Researcher: The target is a polysaccharide biosynthesis domain-containing protein from a flatworm, possibly just one domain of it: MVDLCRSDYQNDTLLEMSWAMAAYDHAETHYNILCAVPDARILRLSAVDDRICKTFSETFPHLNVDCFTEDDIKSEEQKELWRSFCNEFDGVVEDYNRGTLLRLDSSGGYDEKNTCIVPRVQFLAIEIARNRRGLNNRIHQIKSEQ

The starting design is a 73-residue minibinder: SEKLKEILRPFGKVIIKYLYEQLKEFVEANKNPEERRRAIEEFQEFVNELREVVDDEELERMMQEFEEWAKEQ

Modelled complex:
């Protein structure tokens, strides 16, 4: 039973359930694009990709964007850093903190063991880096061999 | 019930883990005891509904972890 009239935590939970369908569509679209594009390095994910990429590199120089665990980004220290990072894009990136599906291992797809949820700008930071380093090109290659 | 089942089928564990994390952050940040209690009660109602539609050992463990955590709040 869902009550859409509340404006506190319950409303956030309800929005997250409706939100989950949108997140699934986004993930499916993202994966389909990676399957279709031979060179993901040319992809632009936002109007401010260069700014996101620069700030990300300065803040998280040690994060292995190729493959990481949830603990690598959701420890108390990392949550604080990511919260600060994401808040720099409030008013710059539309829906900057909307929950978004993110693959943990960039060589895989969106399956339940390879997926977590992060704010949208955190997704952008990691996937821009994956694109620019050529890591996402493997998805097109794998799909072409199937 | 069927709608909930459909939403959870592809990424149920991911969604539930995320919602539980959001609840914990809300409770930790919110100093109003009534709002904390209400949020926990609403999540418990969700967990009760979830148990009726899910037959998954890992999800059951996650729901039990929530319930143990809730007792400490």
């Amino acid at each position: 039973m869902v009550d859409l009239c509340r404006s506190d935590y319950q409303n956030d939970t309800l929005l997250e359930m409706s939100w989950a369908m949108a997140a699934y569509d986004h993930a499916e679209t993202h994966y389909n694009i990676l399957c279709a594009v031979p060179d993901a390095r040319i992809l632009r994910l936002s109007a401010v990709d260069d700014r996101i990429c620069k700030t990300f590199s300065e803040t998280f120089p040690h994060l292995n964007v190729d493959c990481f665990t949830e603990d690598d980004i959701k420890s108390e220290e990392q949550k604080e850093l990511w919260r600060s990072f994401c808040n720099e894009f409030d008013g710059v990136v539309e829906d900057y903190n909307r929950g978004t599906l993110l693959r943990l291992d960039s060589s895989g797809g969106y399956d339940e063991k390879n997926t977590c949820i992060v704010p949208r700008v955190q997704f952008l930071a990691i996937e821009i880096a994956r694109n620019r380093r050529g890591l996402n090109n493997r998805i097109h290659q794998i799909k072409s061999e199937q | 019930s069927e709608k909930l089942k459909e939403i959870l089928r592809p990424f149920g564990k991911v969604i539930i883990k995320y919602l539980y994390e959001q609840l914990k952050e809300f409770v930790e940040a919110n100093k109003n005891p009534e709002e904390r209690r209400r949020a926990i009660e609403e999540f418990q109602e969700f967990v009760n509904e979830l148990r009726e539609v899910v037959d998954d050992e890992e999800l059951e463990r996650m729901m039990q972890e929530f319930e143990e955590w809730a007792k400490e709040q």

Where does it sit?

Modeller: All structures and binding outcomes here are computed, not measured. The binder's first helix lies across target helices, strands and loops, meeting largely nonpolar target residues such as M17, W19, M21, Y24 and I117, and charged ones such as E70, K79 and E112. Each trial changes the best design so far, called the template.

Researcher: Is binding preserved in the P10R, E72Q variant?

Modeller: Preserved and greatly improved, by prediction, so this becomes the template. Binder P10 rests against target Y24, whereas arginine hydrogen-bonds to it, and removing proline may also steady the helix. The binder shifts, its K3 pairing with target D25 and its L4 meeting target M17 and M21, while its I7 and F11 lose some contacts. Position 72, on the third helix, has no lasting contact, so P10R is the likelier cause.

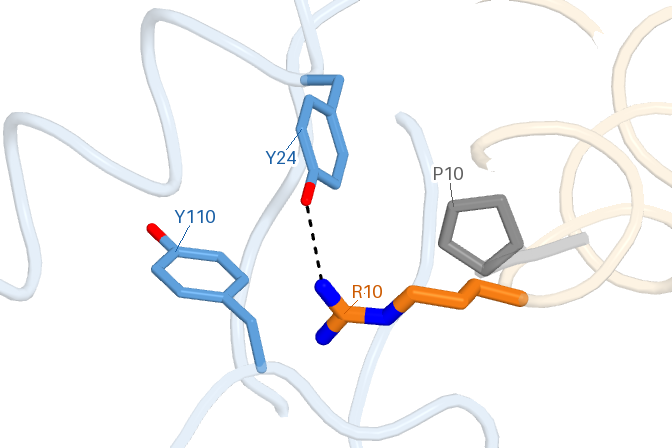
P10R beside target Y24 and Y110, with the old side chain gray, the new one orange and target residues blue. Each close-up shows one of several predicted models, with close polar atoms joined by dashes; the text follows the consensus of the predictions, so the two can differ.

Researcher: Do I7M and V14P make this a better binder?

Modeller: No, a far worse one is predicted. Methionine keeps position 7 against target M21 and Y24 and adds A20. Binder V14 fits against target E112, T115, C116 and I117, but proline retains only E112, and binder K13 loses its backbone hydrogen bond to that residue. Proline probably distorts the helix where it meets the target strand.

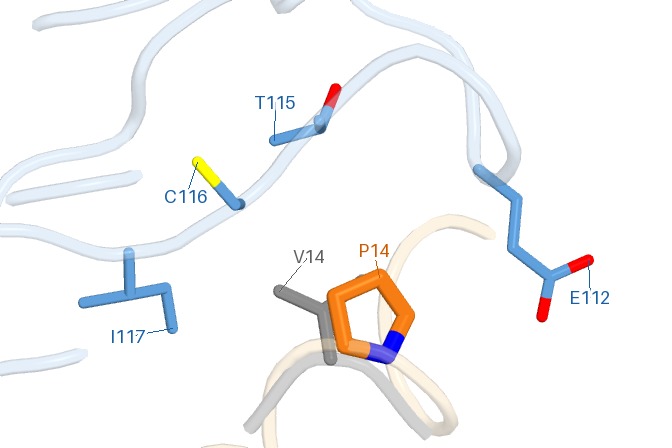
V14P with target E112, T115, C116 and I117.

Researcher: Good or bad for binding: Y18H with L23E?

Modeller: Very bad, in the prediction. Histidine still meets target W19 and I117, and the new glutamate forms a salt bridge with target R6 as the pose moves. A smaller, more polar ring may cover that hydrophobic patch poorly, and losing leucine may weaken the binder's own core.

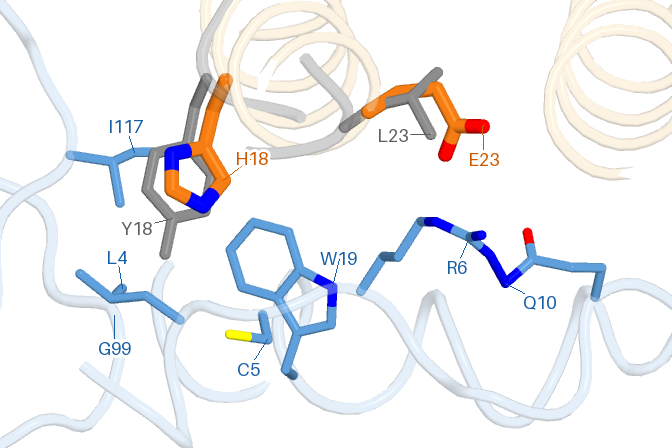
Y18H and L23E near target R6, W19 and I117.

Researcher: Do E21D, R38M and F43L make the association less stable?

Modeller: No, predicted stability is about the same, and the template stays. The shorter aspartate gives up both a salt bridge to target K74 and an unfavorable approach to target E70, which may cancel out. Binder positions 38 and 43 lose only glancing contacts with target Y9 and L4, respectively.

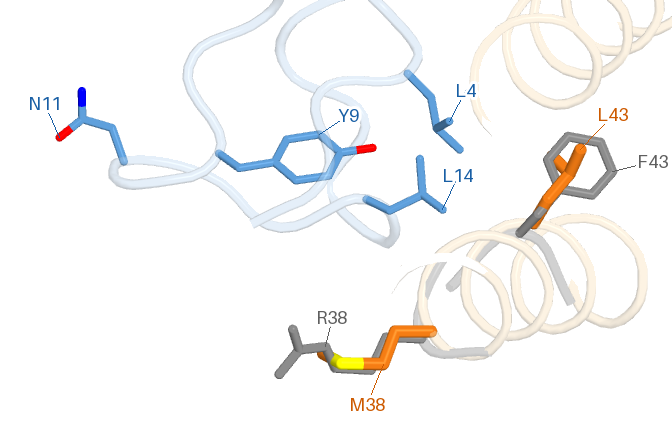
R38M and F43L near target L4 and Y9.

Researcher: Does binding survive V14D, L19E and F43D?

Modeller: No, it is predicted to fall sharply, and no reliable pose emerges. In the template, V14 lies on the target strand, L19 meets target L4 and W19, and F43 grazes target L4. Putting acids in these mostly nonpolar surroundings is probably costly, though no single change can be blamed.

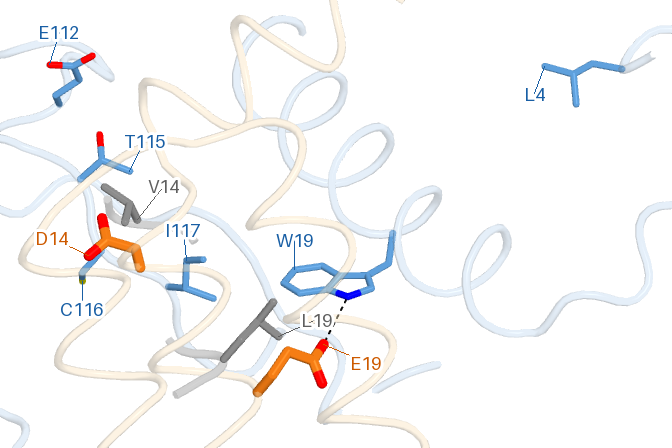
V14D and L19E with target L4, W19, E112 and I117.

Researcher: Is the binder better with L4W, L8V and G12N?

Modeller: No, it is modelled as much worse and cannot be placed with confidence. Binder L4 normally sits against target M17 and M21, while L8 brushes target M17 and G12 brushes target E112. Extra bulk at 4 or 12 could crowd the interface.

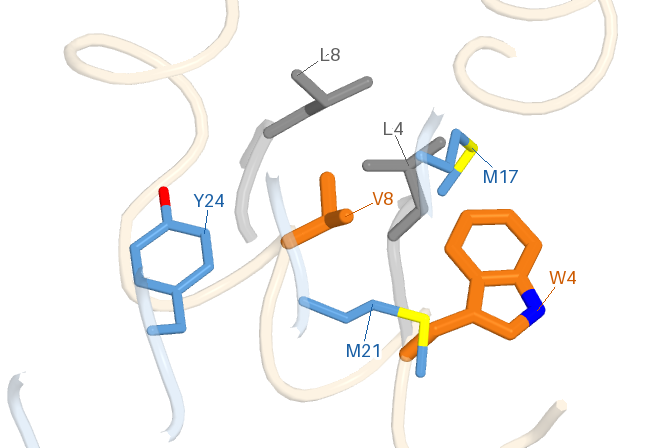
L4W and L8V near target M17, M21 and Y24.

Researcher: Are I7V, I16F and Y20F good or bad for binding?

Modeller: Good, by prediction, and all three enter the template. Valine keeps isoleucine's contacts with target M21 and Y24 and adds A20. Binder K3 now reaches target M21, binder E6 hydrogen-bonds to target Y24, and binder F11 regains target L101. The smaller valine may let the helix settle closer. Neither new phenylalanine steadily touches the target, but either could help indirectly.

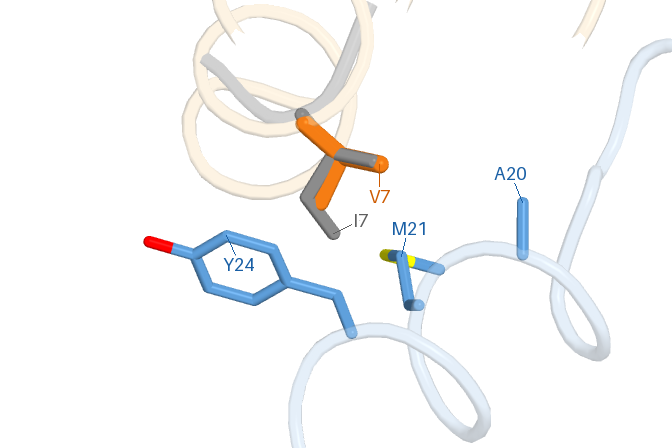
I7V with target A20, M21 and Y24.

Researcher: Do K31P and F43L destabilize the association?

Modeller: Yes, it is predicted to be less stable. Neither position has a lasting target contact before or after, yet binder G12 and K13 lose their backbone hydrogen bonds to target E112, and binder F11 trades target L101 for D111. Since F43L is tolerated in an earlier trial, the loop proline may be responsible, though local contacts don't show how.

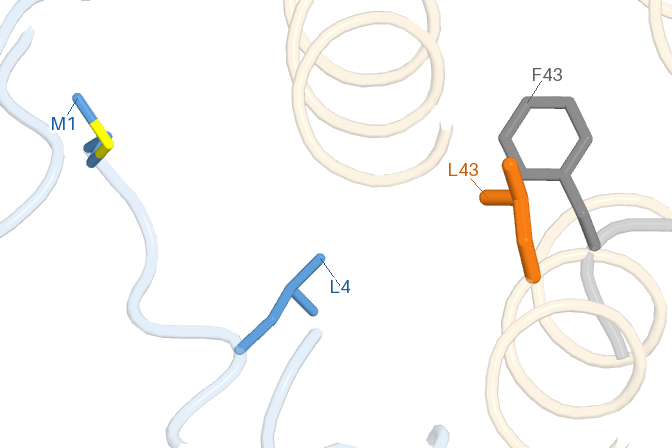
F43L near target M1 and L4.

Researcher: Is binding preserved with L4M, E6K and V7M?

Modeller: Yes, essentially preserved in the prediction, so the template is unchanged. The methionines keep the same target partners, M17 and M21 for position 4 and A20, M21 and Y24 for position 7. Lysine gives up the hydrogen bond to target Y24. Flexible nonpolar side chains seem acceptable here, which points to V14P as the trouble in its earlier pairing with I7M.

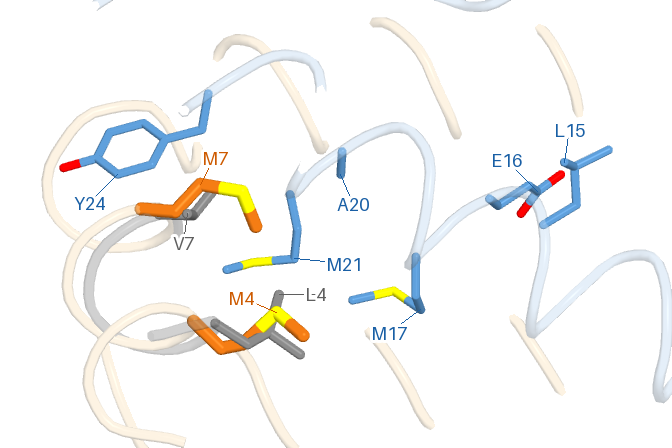
V7M and L4M with target M17, A20, M21 and Y24.

Researcher: Do F11Y and V14W improve the binder?

Modeller: No, predicted binding is far worse, with no dependable pose. The template's F11 nestles among target Y24, L101, Y110, E112 and T115, close to where its V14 meets the strand. There may be no room for an added hydroxyl at 11, a large indole at 14, or both.

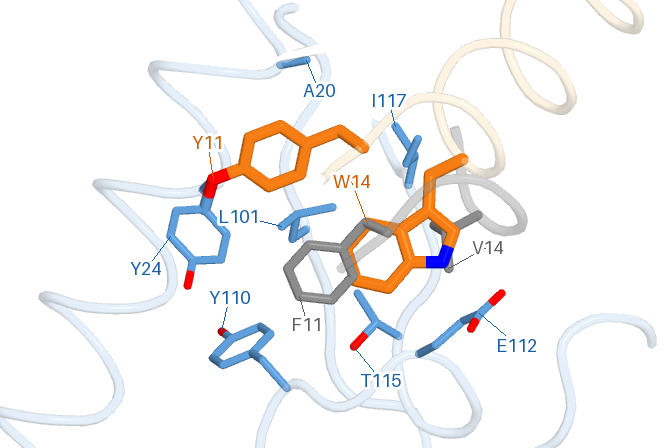
F11Y and V14W among target Y24, L101, Y110, T115 and I117.

Researcher: Good or bad: V7W with E49L?

Modeller: Very bad for computed binding. Tryptophan keeps target A20 and Y24 but loses M21, and binder E6 no longer hydrogen-bonds to target Y24. Position 49 has no steady contact either way, so an oversized ring at 7 is the likelier explanation.

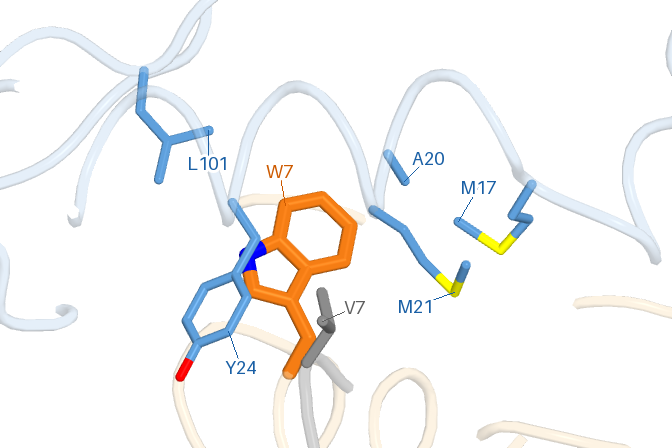
V7W beside target A20, M21 and Y24.

Researcher: Is the association less stable with R10Y and V14M?

Modeller: Yes, much less, the prediction says. Binder R10 lies against target Y24 and hydrogen-bonds to the backbone of target Y110, whereas tyrosine meets target D111 instead. Methionine keeps the strand but loses target E112, as do the backbone hydrogen bonds from binder G12 and K13. The shifted binder picks up target Y9 and E16, apparently too little to replace its hold on the loop.

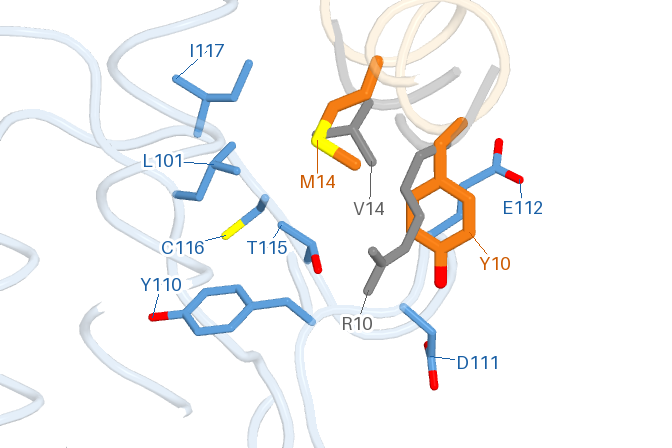
V14M and R10Y with target Y110, D111, E112 and I117.

Researcher: Does the F11H, Y18M variant retain binding?

Modeller: No, binding is expected to drop greatly, and the pose is uncertain. Histidine puts a polar ring where phenylalanine meets target Y24, L101 and Y110, and methionine removes the ring covering target W19 and I117. Either could undermine the hydrophobic packing.

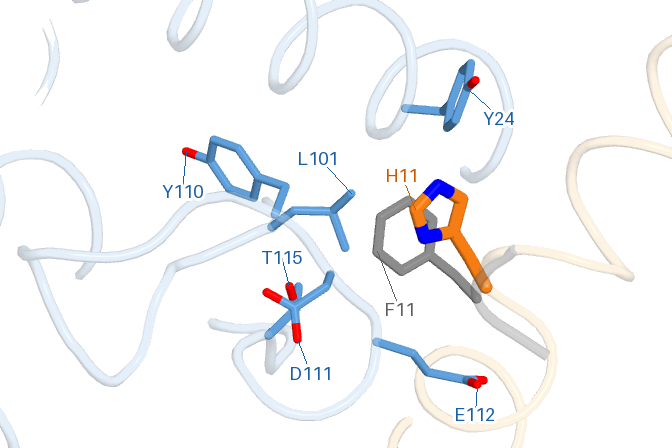
F11H, laid onto the earlier design's pose, with target Y24, L101, Y110 and T115.

Researcher: Do V7R, Y18H and Q22E give a better binder?

Modeller: No, a much poorer one in the prediction, without a convincing placement. Charges replace V7, which faces target A20, M21 and Y24, and Q22, which touches target L4. Histidine again replaces the tyrosine over target W19 and I117. These surfaces probably prefer less polar partners.

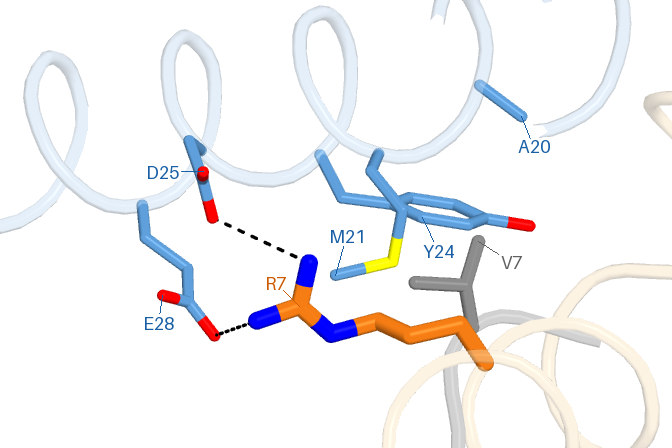
V7R near target A20, M21, Y24 and D25.

Researcher: Are E6K and M63L good or bad for binding?

Modeller: Neither, as modelled, and the template stands. Lysine leans on target Y24 in place of glutamate's hydrogen bond, suggesting that bond is dispensable. Position 63, on the third helix, makes no regular target contact with either side chain.

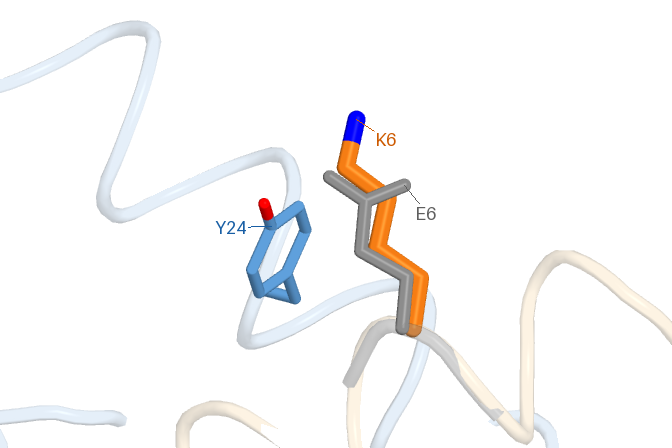
E6K beside target Y24.

Researcher: Do K3F, R10Y and L19Q make the complex less stable?

Modeller: Yes, its predicted stability falls steeply. Phenylalanine stays against target M21 and Y24 but cannot form lysine's salt bridge with target D25. Tyrosine only skims target Y24 and the loop, losing arginine's bond to target Y110, while glutamine still touches target W19. The pose shifts and binder G12 lets go of target E112. R10Y is a recurring suspect, though it is not isolated.

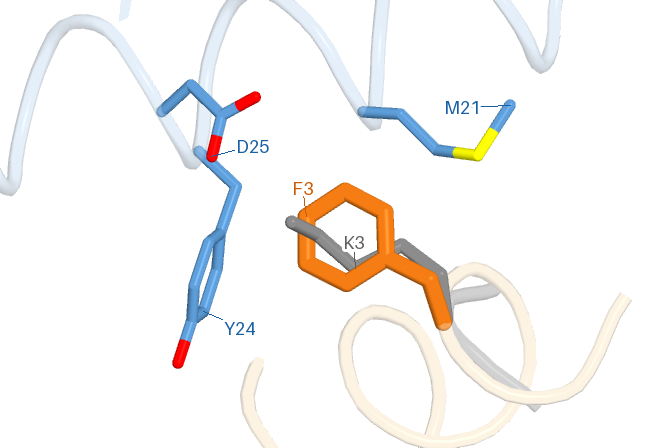
K3F with target M21, Y24 and D25.

Researcher: Is binding preserved with L19R and F46Y?

Modeller: Yes, predicted binding is much the same, and neither change is kept. Despite a shift in pose, position 19 still meets target W19 and position 46 still meets target M17. Arginine's long hydrocarbon stem may stand in for leucine, and tyrosine retains the aromatic ring.

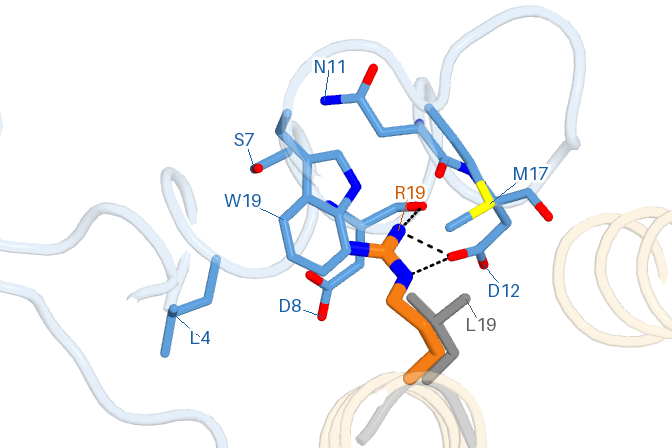
L19R near target L4, D8, D12 and W19.

Researcher: Do E6K, A29E and E49Y make a better binder?

Modeller: No, it is predicted to be about the same, so the template holds. Lysine merely grazes target Y24, again losing the hydrogen bond at no evident cost. Binder positions 29 and 49 have no persistent target contact before or after.

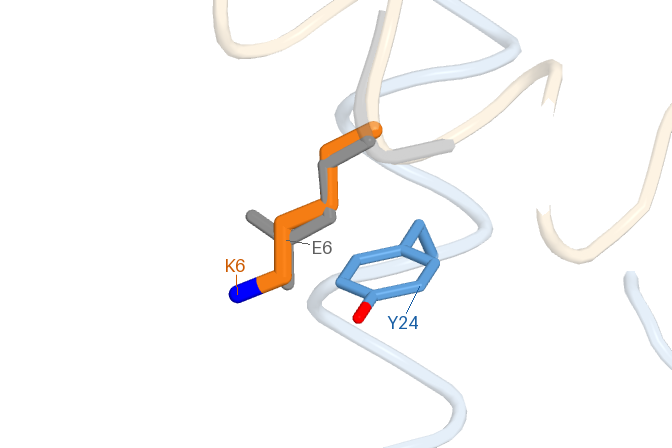
E6K next to target Y24.

Researcher: Good or bad for binding: L4T, Y18F and Q72E?

Modeller: Neither good nor bad, by prediction. Threonine keeps target M17 but loses M21. Phenylalanine holds target W19 and I117 and adds V2, suggesting that the ring at 18 matters more than its hydroxyl. Binder L8 gains target M17, binder L19 leaves target W19, and position 72 still has no steady contact.

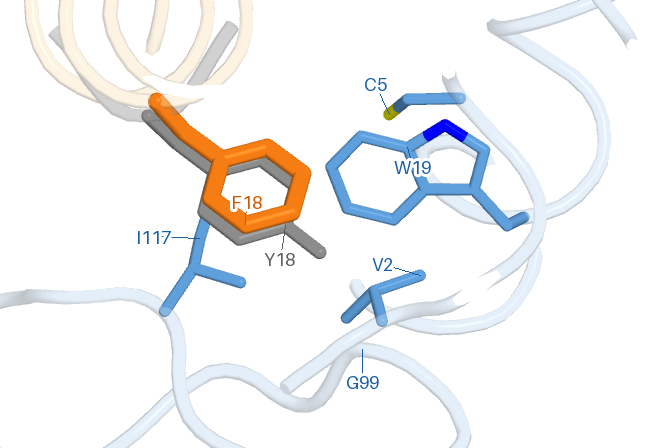
Y18F with target V2, W19 and I117.

Researcher: Which design comes out best overall?

Modeller: The template carrying I7V, P10R, I16F, Y20F and E72Q, predicted to bind far better than the start and with a confidently modelled interface: SEKLKEVLRRFGKVIFKYLFEQLKEFVEANKNPEERRRAIEEFQEFVNELREVVDDEELERMMQEFEEWAKQQ

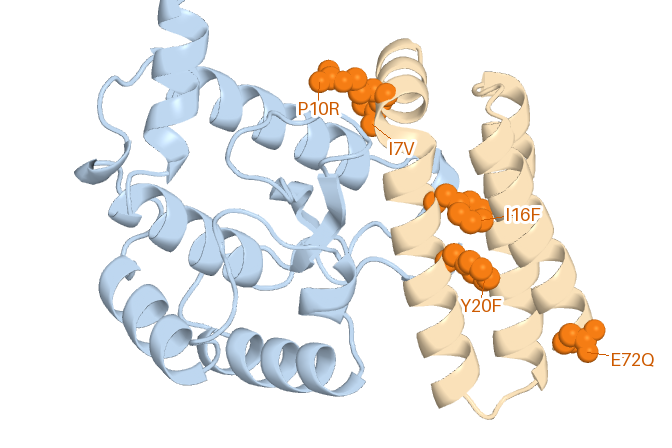
The whole final complex, with the target pale blue, the binder pale orange and side chains that differ from the start as orange spheres.

Researcher: What does this target want from a binder?

Modeller: The predictions favor one helix carrying most of the interface, though the changes come in groups, so each position's preference is an inference. At the center they favor phenylalanine at 11 among target Y24, L101 and Y110, compact valine at 14 against target T115 to I117, and tyrosine or phenylalanine at 18 over target W19 and I117. Position 7 suits a modest or flexible nonpolar side chain, valine or methionine, against target A20, M21 and Y24.

Around these, they favor arginine at 10 reaching the target Y110 backbone, backbone hydrogen bonds from binder G12 and K13 to target E112, and possibly lysine at 3 paired with target D25. Binder positions 4, 6, 19 and 46 allow some variety. The predictions argue against proline, charge or bulk at 14, tryptophan or arginine at 7, tyrosine at 10, more polar rings at 11, and histidine or methionine at 18.